Substitutions in a nanobody against a DUF4279 domain protein

The target is a DUF4279 domain-containing protein from Betaproteobacteria. The site spans an exposed strand, the helix that follows it and nearby loops.

Target sequence: MSYIYSVRILIKHPFLRVEEITENMGVEPNFSWNFNDEGKIETMWSLVTWTERERFFFREIGMVVNWLEERSTFIKEINARGGSLMLIVQLSGEENIGDELSSKTMIRVAELGASIGVEVFPNLQRHD

Starting nanobody: EVQLVESGGGLVQAGGSLRLSCVASGIKSKIVFMAWYRQPPGNERDWVATILDEDTDYADSVKGRFTVSRDNAKNTLYLQMNSLEPEDTATYYCWDKFRRIWGQGTLVTVSS

Backbone model:
């Protein structure tokens, strides 16, 4: 059976610009806009990672948290200035699937000032 | 357009070593979040190793024998494979996790 899931790193901010977020994160986003772009009231910066053939959809959260911790000063500043960072696990919802997020990892996410979300996309399918 | 091309596969005796390369072309930024997978003959693709910046993770079957690394100046991902076993015979693929792109694969055959 083939499984696919994604993890979305979502930053929202009332006034930091995409260019500044990108410089601090060290990687280009998949989707982004700046506040005041076409009526946008806040900046959005979104980066998605994809995992195939893995049922344990929290498996990579630990690595992502390690990566974010190297940027912890910046992430805490995002929160302090009214922004947010969310890690969103994106699932298809087509099968009975479950995973565990360890208490140790939950503490690390909270210490970053980040949150964890889950999105379910019925009919999320691999494009071949 | 971004493309990944693996190389370095071949025939090697059990106990031997091999180094695979995955060269990324058409990239305007660095390779950051990458993985190696392998597909044994007649089987599904299995995860081998993942690298995010300097952090690495490995499948239990290859821990201590395989090492993933990268050279950002060359946009190249490497897989150093030591103490090879016949069970390591597979087509090896690199995977860019942010860009959702597979390479074409390189065949590794480990003879007993």
């Amino acid at each position: 059976m083939s499984y696919i899931y994604s993890v979305r790193i979502l930053i929202k901010h009332p006034f930091l610009r995409v260019e500044e977020i990108t410089e601090n994160m060290g990687v280009e986003p998949n989707f982004s806009w700046n506040f005041n772009d076409e009526g946008k009231i806040e900046t959005m910066w979104s980066l998605v990672t994809w995992t195939e053939r893995e049922r344990f959809f929290f498996r990579e959260i630990g690595m992502v948290v390690n990566w974010l911790e190297e940027r912890s000063t910046f992430i805490k500043e995002i929160n302090a200035r009214g922004g947010s960072l969310m890690l969103i696990v994106q699932l298809s919802g087509e099968e009975n699937i479950g995973d565990e997020l360890s208490s140790k990892t939950m503490i690390r996410v909270a210490e970053l000032g980040a949150s964890i979300g889950v999105e379910v996309f019925p009919n999320l399918q691999r494009h071949d | 357009e971004v493309q990944l091309v693996e190389s370095g596969g071949g025939l090697v005796q059990a106990g031997g070593s091999l180094r695979l390369s995955c060269v990324a072309s058409g990239i305007k930024s660095k390779i950051v979040f990458m993985a190696w997978y392998r597909q044994p003959p007649g089987n599904e693709r299995d995860w081998v190793a993942t690298i995010l910046d300097e952090d690495t993770d490995y499948a239990d079957s290859v821990k201590g024998r395989f090492t993933v690394s990268r050279d950002n100046a060359k946009n190249t991902l490497y897989l150093q494979m030591n103490s090879l076993e016949p069970e390591d015979t597979a087509t090896y693929y690199c995977w860019d996790k942010f860009r959702r792109i597979w390479g074409q694969g390189t065949l590794v055959t480990v003879s007993s």

Both chains are numbered sequentially, without an antibody scheme. All structures and effects come from computed models and their interface scores, not from experiment.

Initially, the nanobody's CDR3 lies along the target strand around Trp50, CDR2 faces the helix at Met63 and Trp67, and CDR1 sits between them. Each step modifies the parent, meaning the best design so far, which is replaced only when a variant improves on it.

With Phe33→Leu + Thr50→Val, the modelled interface deteriorates sharply. In the parent, Phe33 rests against target Thr49 and Val64, and Thr50 against target Met63. The variant cannot be placed reliably, so although losing the ring or the hydroxyl might be responsible, neither can be singled out.

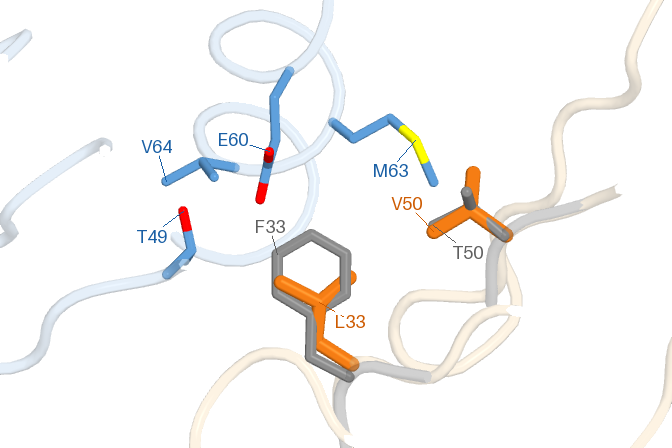
Phe33→Leu + Thr50→Val near target Thr49, Met63 and Val64, with old side chains gray, new ones orange and target residues blue. The close-ups each come from a single predicted structure, whose polar contacts are dashed; the text counts only contacts that most of the models share.

Lys97→Gly + Phe98→Ile is far inferior by the score. The parent's Lys97 hydrogen-bonds to the target's Trp50 backbone and Thr51 and forms a salt bridge with its Glu60, while Phe98 covers target Val27, Leu47 and Thr49. Again no trustworthy binding mode emerges, and the substitutions cannot be separated.

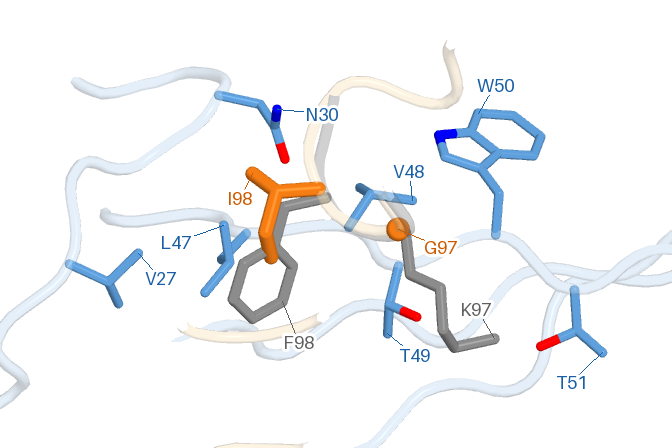
Lys97→Gly + Phe98→Ile, laid onto the parent's pose, near target Val27, Leu47, Trp50 and Thr51.

Glu54→Lys gives a higher predicted affinity. The CDR2 glutamate had no lasting contact, whereas lysine forms a salt bridge with target Glu70. A positive charge plausibly suits this acidic spot on the helix, and the variant becomes the parent.

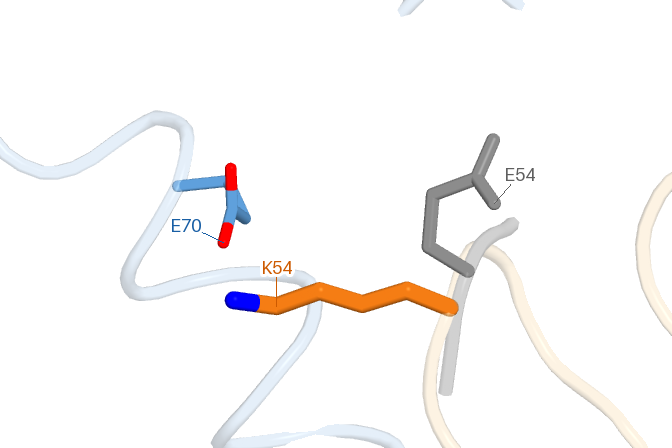
Glu54→Lys beside target Glu70.

Val32→Thr leaves the modelled interface about as good as before. Valine only grazes target Val27, and the similarly sized threonine settles against it. The binder's Asp53 gains a hydrogen bond to target Trp67, but its Phe33 leaves target Val64, and these changes may offset each other.

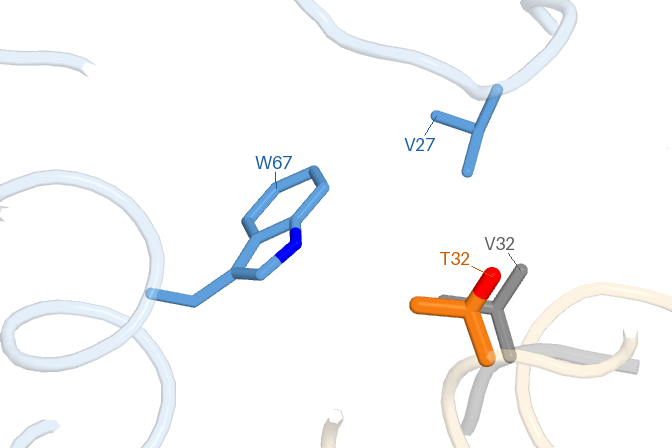
Val32→Thr with target Val27 and Trp67.

Val32→Leu is superior by the score. Leucine makes firmer contact with target Val27, and its neighbour Phe33 moves from target Glu60 and Val64 onto Trp67, while the binder's Asp57 meets target Met63. The longer hydrophobic side chain seems to seat CDR1 better, and Leu32 is carried forward.

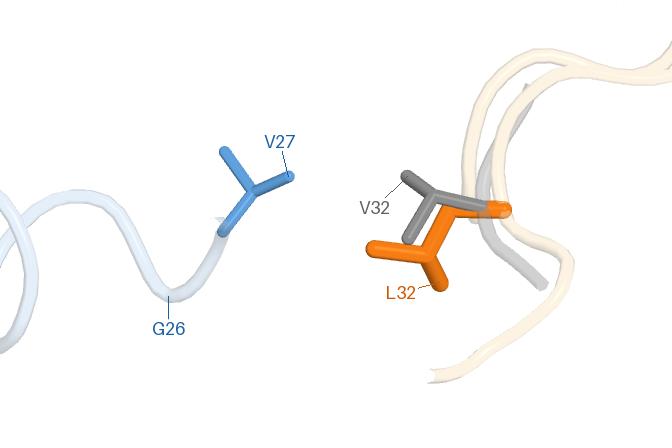
Val32→Leu beside target Gly26 and Val27.

For Lys97→Gly + Arg100→Ala, predicted affinity is much lower. Glycine keeps the main-chain pairing with target Trp50 but loses lysine's other hydrogen bonds and the salt bridge to target Glu60. Ala100 still touches target Trp50 and adds His127, while framework Glu44 loses its salt bridge to target Arg53. Backbone pairing alone appears insufficient.

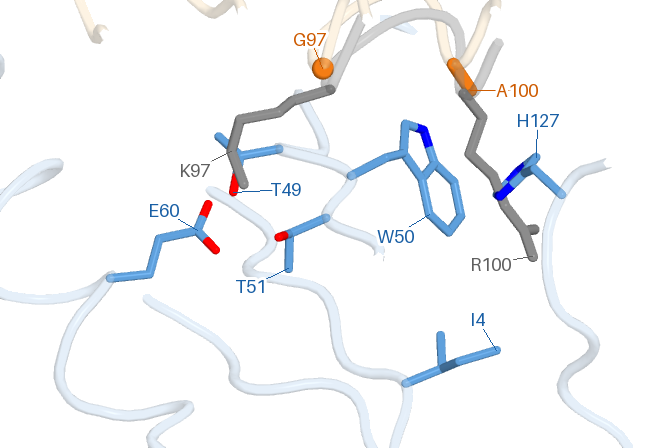
Lys97→Gly + Arg100→Ala near target Trp50, Thr51, Glu60 and His127.

Lys30→Gly makes no appreciable difference to predicted affinity. Neither residue holds a contact with the target, so this CDR1 side chain looks dispensable, even though the binder's Leu32 picks up target Trp67. The parent stands.

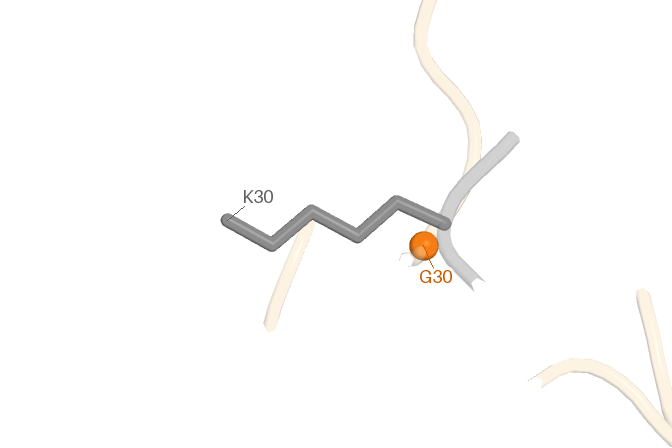
Lys30→Gly, with no target residue close enough to draw.

Tyr58→Arg is level with the parent by the score. Both side chains merely brush target Arg59, probably too lightly for the added like charge to matter.

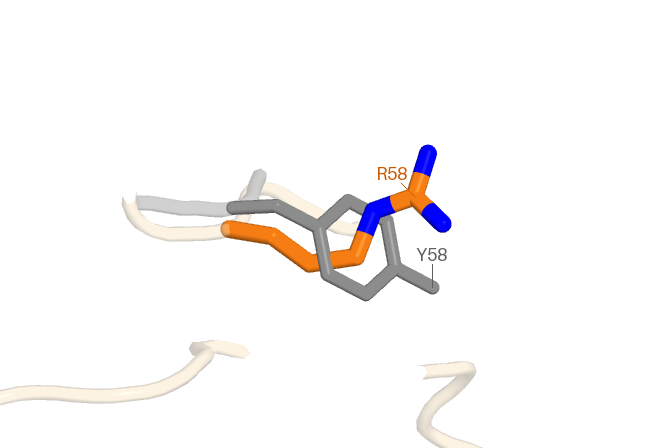
Tyr58→Arg, with no target residue near enough to be shown.

After Lys54→Asn, the modelled interface deteriorates. In the current parent, Lys54 is only in marginal contact with target Glu70, and the shorter, neutral asparagine has no stable partner. This suggests that the positive charge helps even without a persistent salt bridge.

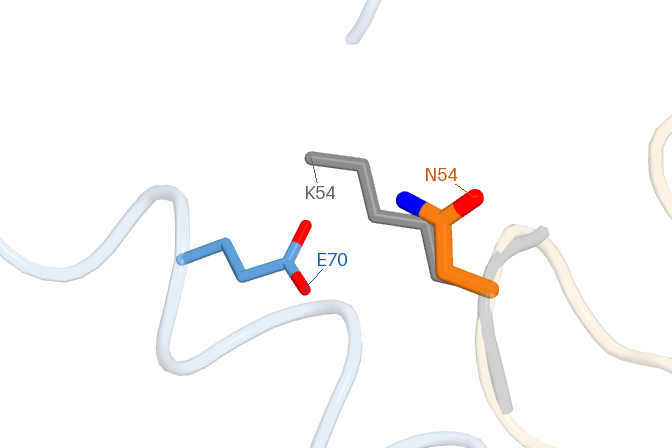
Lys54→Asn beside target Glu70.

Lys97→Ala lowers predicted affinity greatly. The hydrogen bonds to target Trp50 and Thr51 and the salt bridge to Glu60 all go, leaving alanine to skim the strand. The nanobody shifts, and its Phe33 and Glu44 lose target Trp67 and Arg53, respectively. This single substitution isolates Lys97 as a likely anchor, whose length and charge let it tie the target's strand and helix to CDR3.

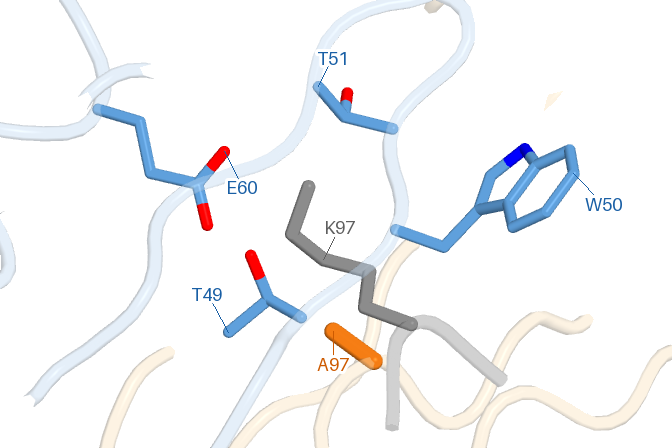
Lys97→Ala near target Thr49, Trp50, Thr51 and Glu60.

Leu32→Ile + Tyr58→Phe is inferior by the score. Isoleucine still meets target Val27, and Phe58 stays as peripheral to target Arg59 as tyrosine was. However, the contacts that arrived with leucine, Phe33 on target Trp67 and Asp57 on target Met63, disappear. Side-chain shape at 32 is the likelier cause, although the pair leaves this open.

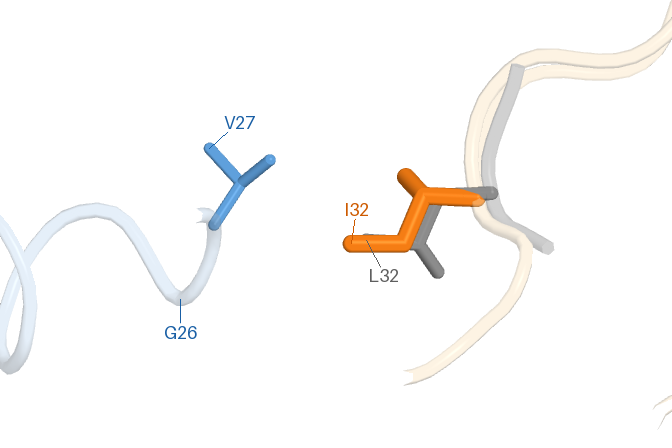
Leu32→Ile beside target Gly26 and Val27.

Leu32→Pro + Lys54→Glu makes the modelled interface deteriorate severely. Proline gives up target Val27, and the same Phe33 and Asp57 contacts vanish. Glutamate finds no partner and restores a negative charge near target Glu70. Both previously favorable substitutions are undone, so each probably contributes.

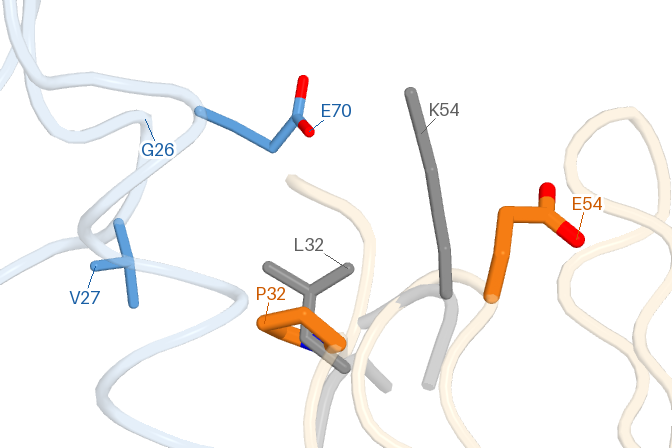
Leu32→Pro + Lys54→Glu with target Gly26, Val27 and Glu70.

With Trp95→Val + Arg100→Ala, predicted affinity is lower. Trp95 hydrogen-bonds to the target's Trp50 backbone and lies against Trp50 and Glu52, whereas the small valine reaches neither. Ala100 remains on target Trp50, which points to the missing indole as the main cost. A new salt bridge from framework Arg45 to target Glu52 does not compensate.

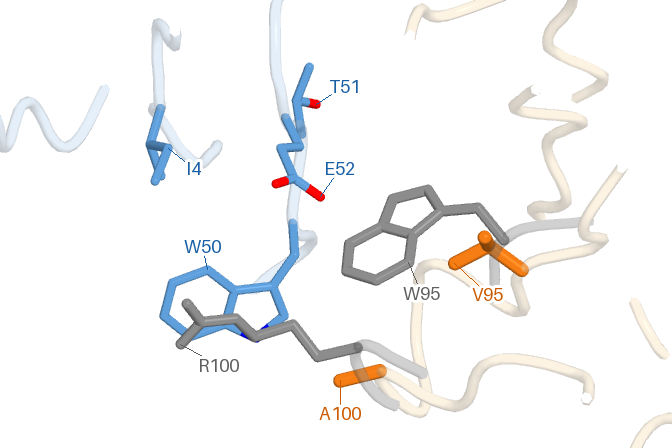
Trp95→Val + Arg100→Ala near target Trp50, Thr51 and Glu52.

Asp55→Gly + Thr56→Ser proves far inferior by the score. Asp55 had rested on target Met63 and hydrogen-bonded to target Asn66; glycine loses the bond and most of the packing. Position 56 is marginal with either residue. The binder's Thr50 also leaves Met63, so CDR2 probably loosens on the helix, despite a salt bridge gained between its Asp53 and target Arg71.

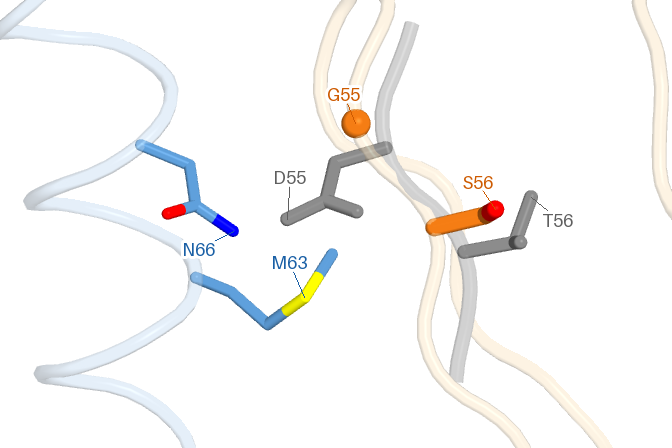
Asp55→Gly + Thr56→Ser beside target Met63 and Asn66.

The modelled interface improves with Ile31→Leu + Phe98→Ile. Position 31 has no regular target contact before or after. In this parent, Phe98 lies against target Asn30 and Leu47; isoleucine keeps Leu47 and adds a backbone hydrogen bond to Asn30. The smaller side chain may let the main chain approach, though Leu31 could help indirectly. Both are kept, and the earlier loss with Lys97→Gly + Phe98→Ile now looks mainly due to removing the lysine.

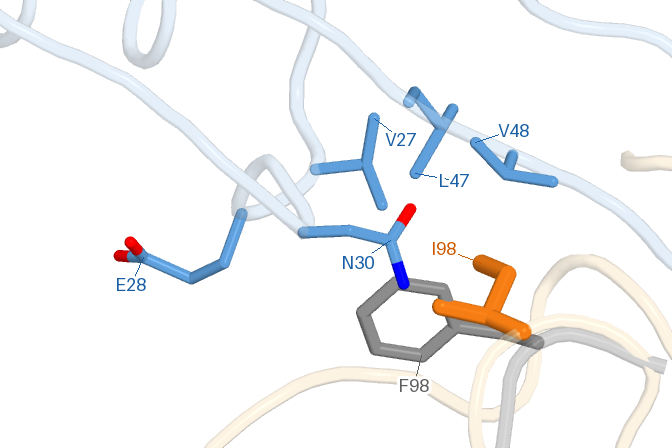
Phe98→Ile near target Val27, Asn30 and Leu47.

Leu52→Ile + Asp57→Arg leaves predicted affinity essentially unchanged. Both positions stay on target Met63, and isoleucine also reaches target Glu60. Arginine forfeits the aspartate's salt bridge to target Arg59, which framework Trp47 also leaves. Either the effects cancel or these contacts matter little, and the parent is retained.

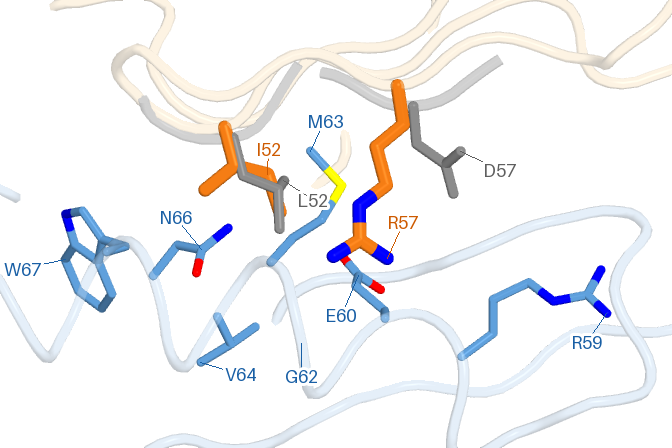
Leu52→Ile + Asp57→Arg near target Arg59, Glu60 and Met63.

Predicted affinity is much lower for Leu52→Ser. The small polar serine scarcely reaches target Met63, which leucine had covered. The binder's Lys97 and Ile98 also lose a hydrogen bond each, to the target's Trp50 backbone and Asn30. Hydrophobic bulk here appears to support the seating of CDR3 as well as CDR2.

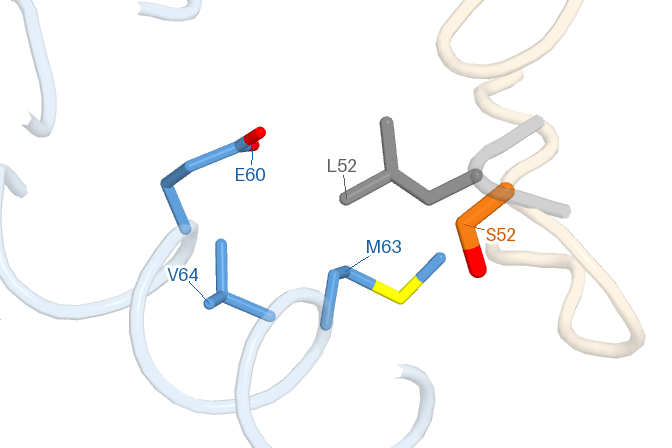
Leu52→Ser near target Glu60, Met63 and Val64.

Arg100→Pro neither improves nor weakens the modelled interface noticeably. Proline lies against target Trp50 as arginine did, suggesting that a nonpolar contact suffices and the charge adds little. Arg100 stays.

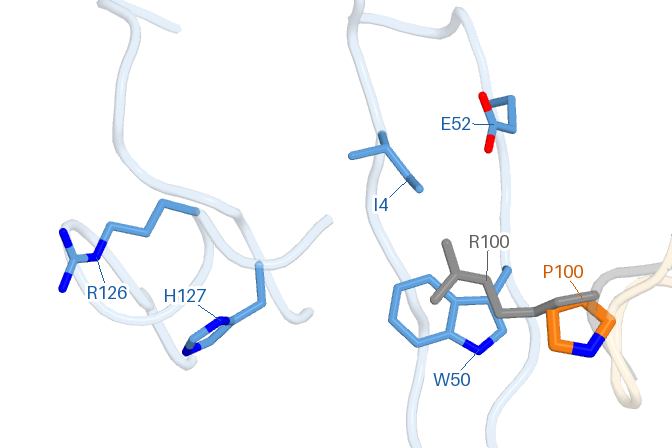
Arg100→Pro near target Trp50, Arg126 and His127.

The best design carries Ile31→Leu + Val32→Leu + Glu54→Lys + Phe98→Ile. It is far superior to the start by the score, and its interface is predicted with confidence.

Final nanobody: EVQLVESGGGLVQAGGSLRLSCVASGIKSKLLFMAWYRQPPGNERDWVATILDKDTDYADSVKGRFTVSRDNAKNTLYLQMNSLEPEDTATYYCWDKIRRIWGQGTLVTVSS

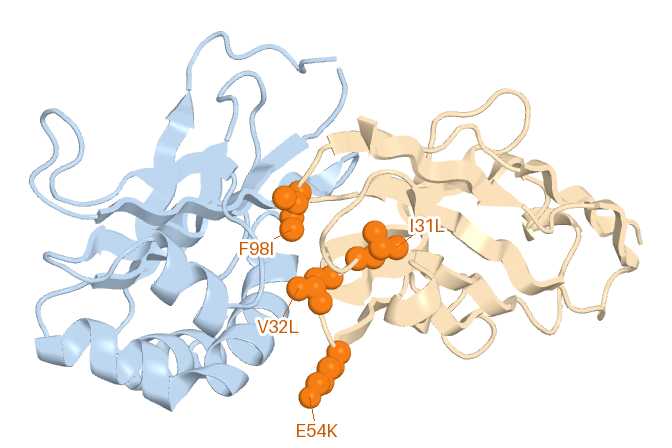
The final complex, with the target pale blue, the nanobody pale orange and side chains that differ from the start as orange spheres.

Along the target strand, the predictions favor lysine at binder position 97, bonding to target Trp50, Thr51 and Glu60, and probably tryptophan at 95 against the same strand. Isoleucine at 98, tested with Leu31, suits target Leu47 and Asn30. On the helix, they favor a bulky aliphatic residue at binder position 52 over target Met63, probably aspartate at 55 for target Asn66, and a positive charge at 54 near target Glu70. In CDR1, leucine at 32 fits target Val27 best among the residues tried, and Phe33 and CDR2's Thr50 are safest left in place.

Binder positions 30, 58 and 100 look tolerant. The models disfavor cutting back the side chain at 97 or 52, and probably at 95 or 55, along with proline at 32 and a neutral or acidic residue facing target Glu70.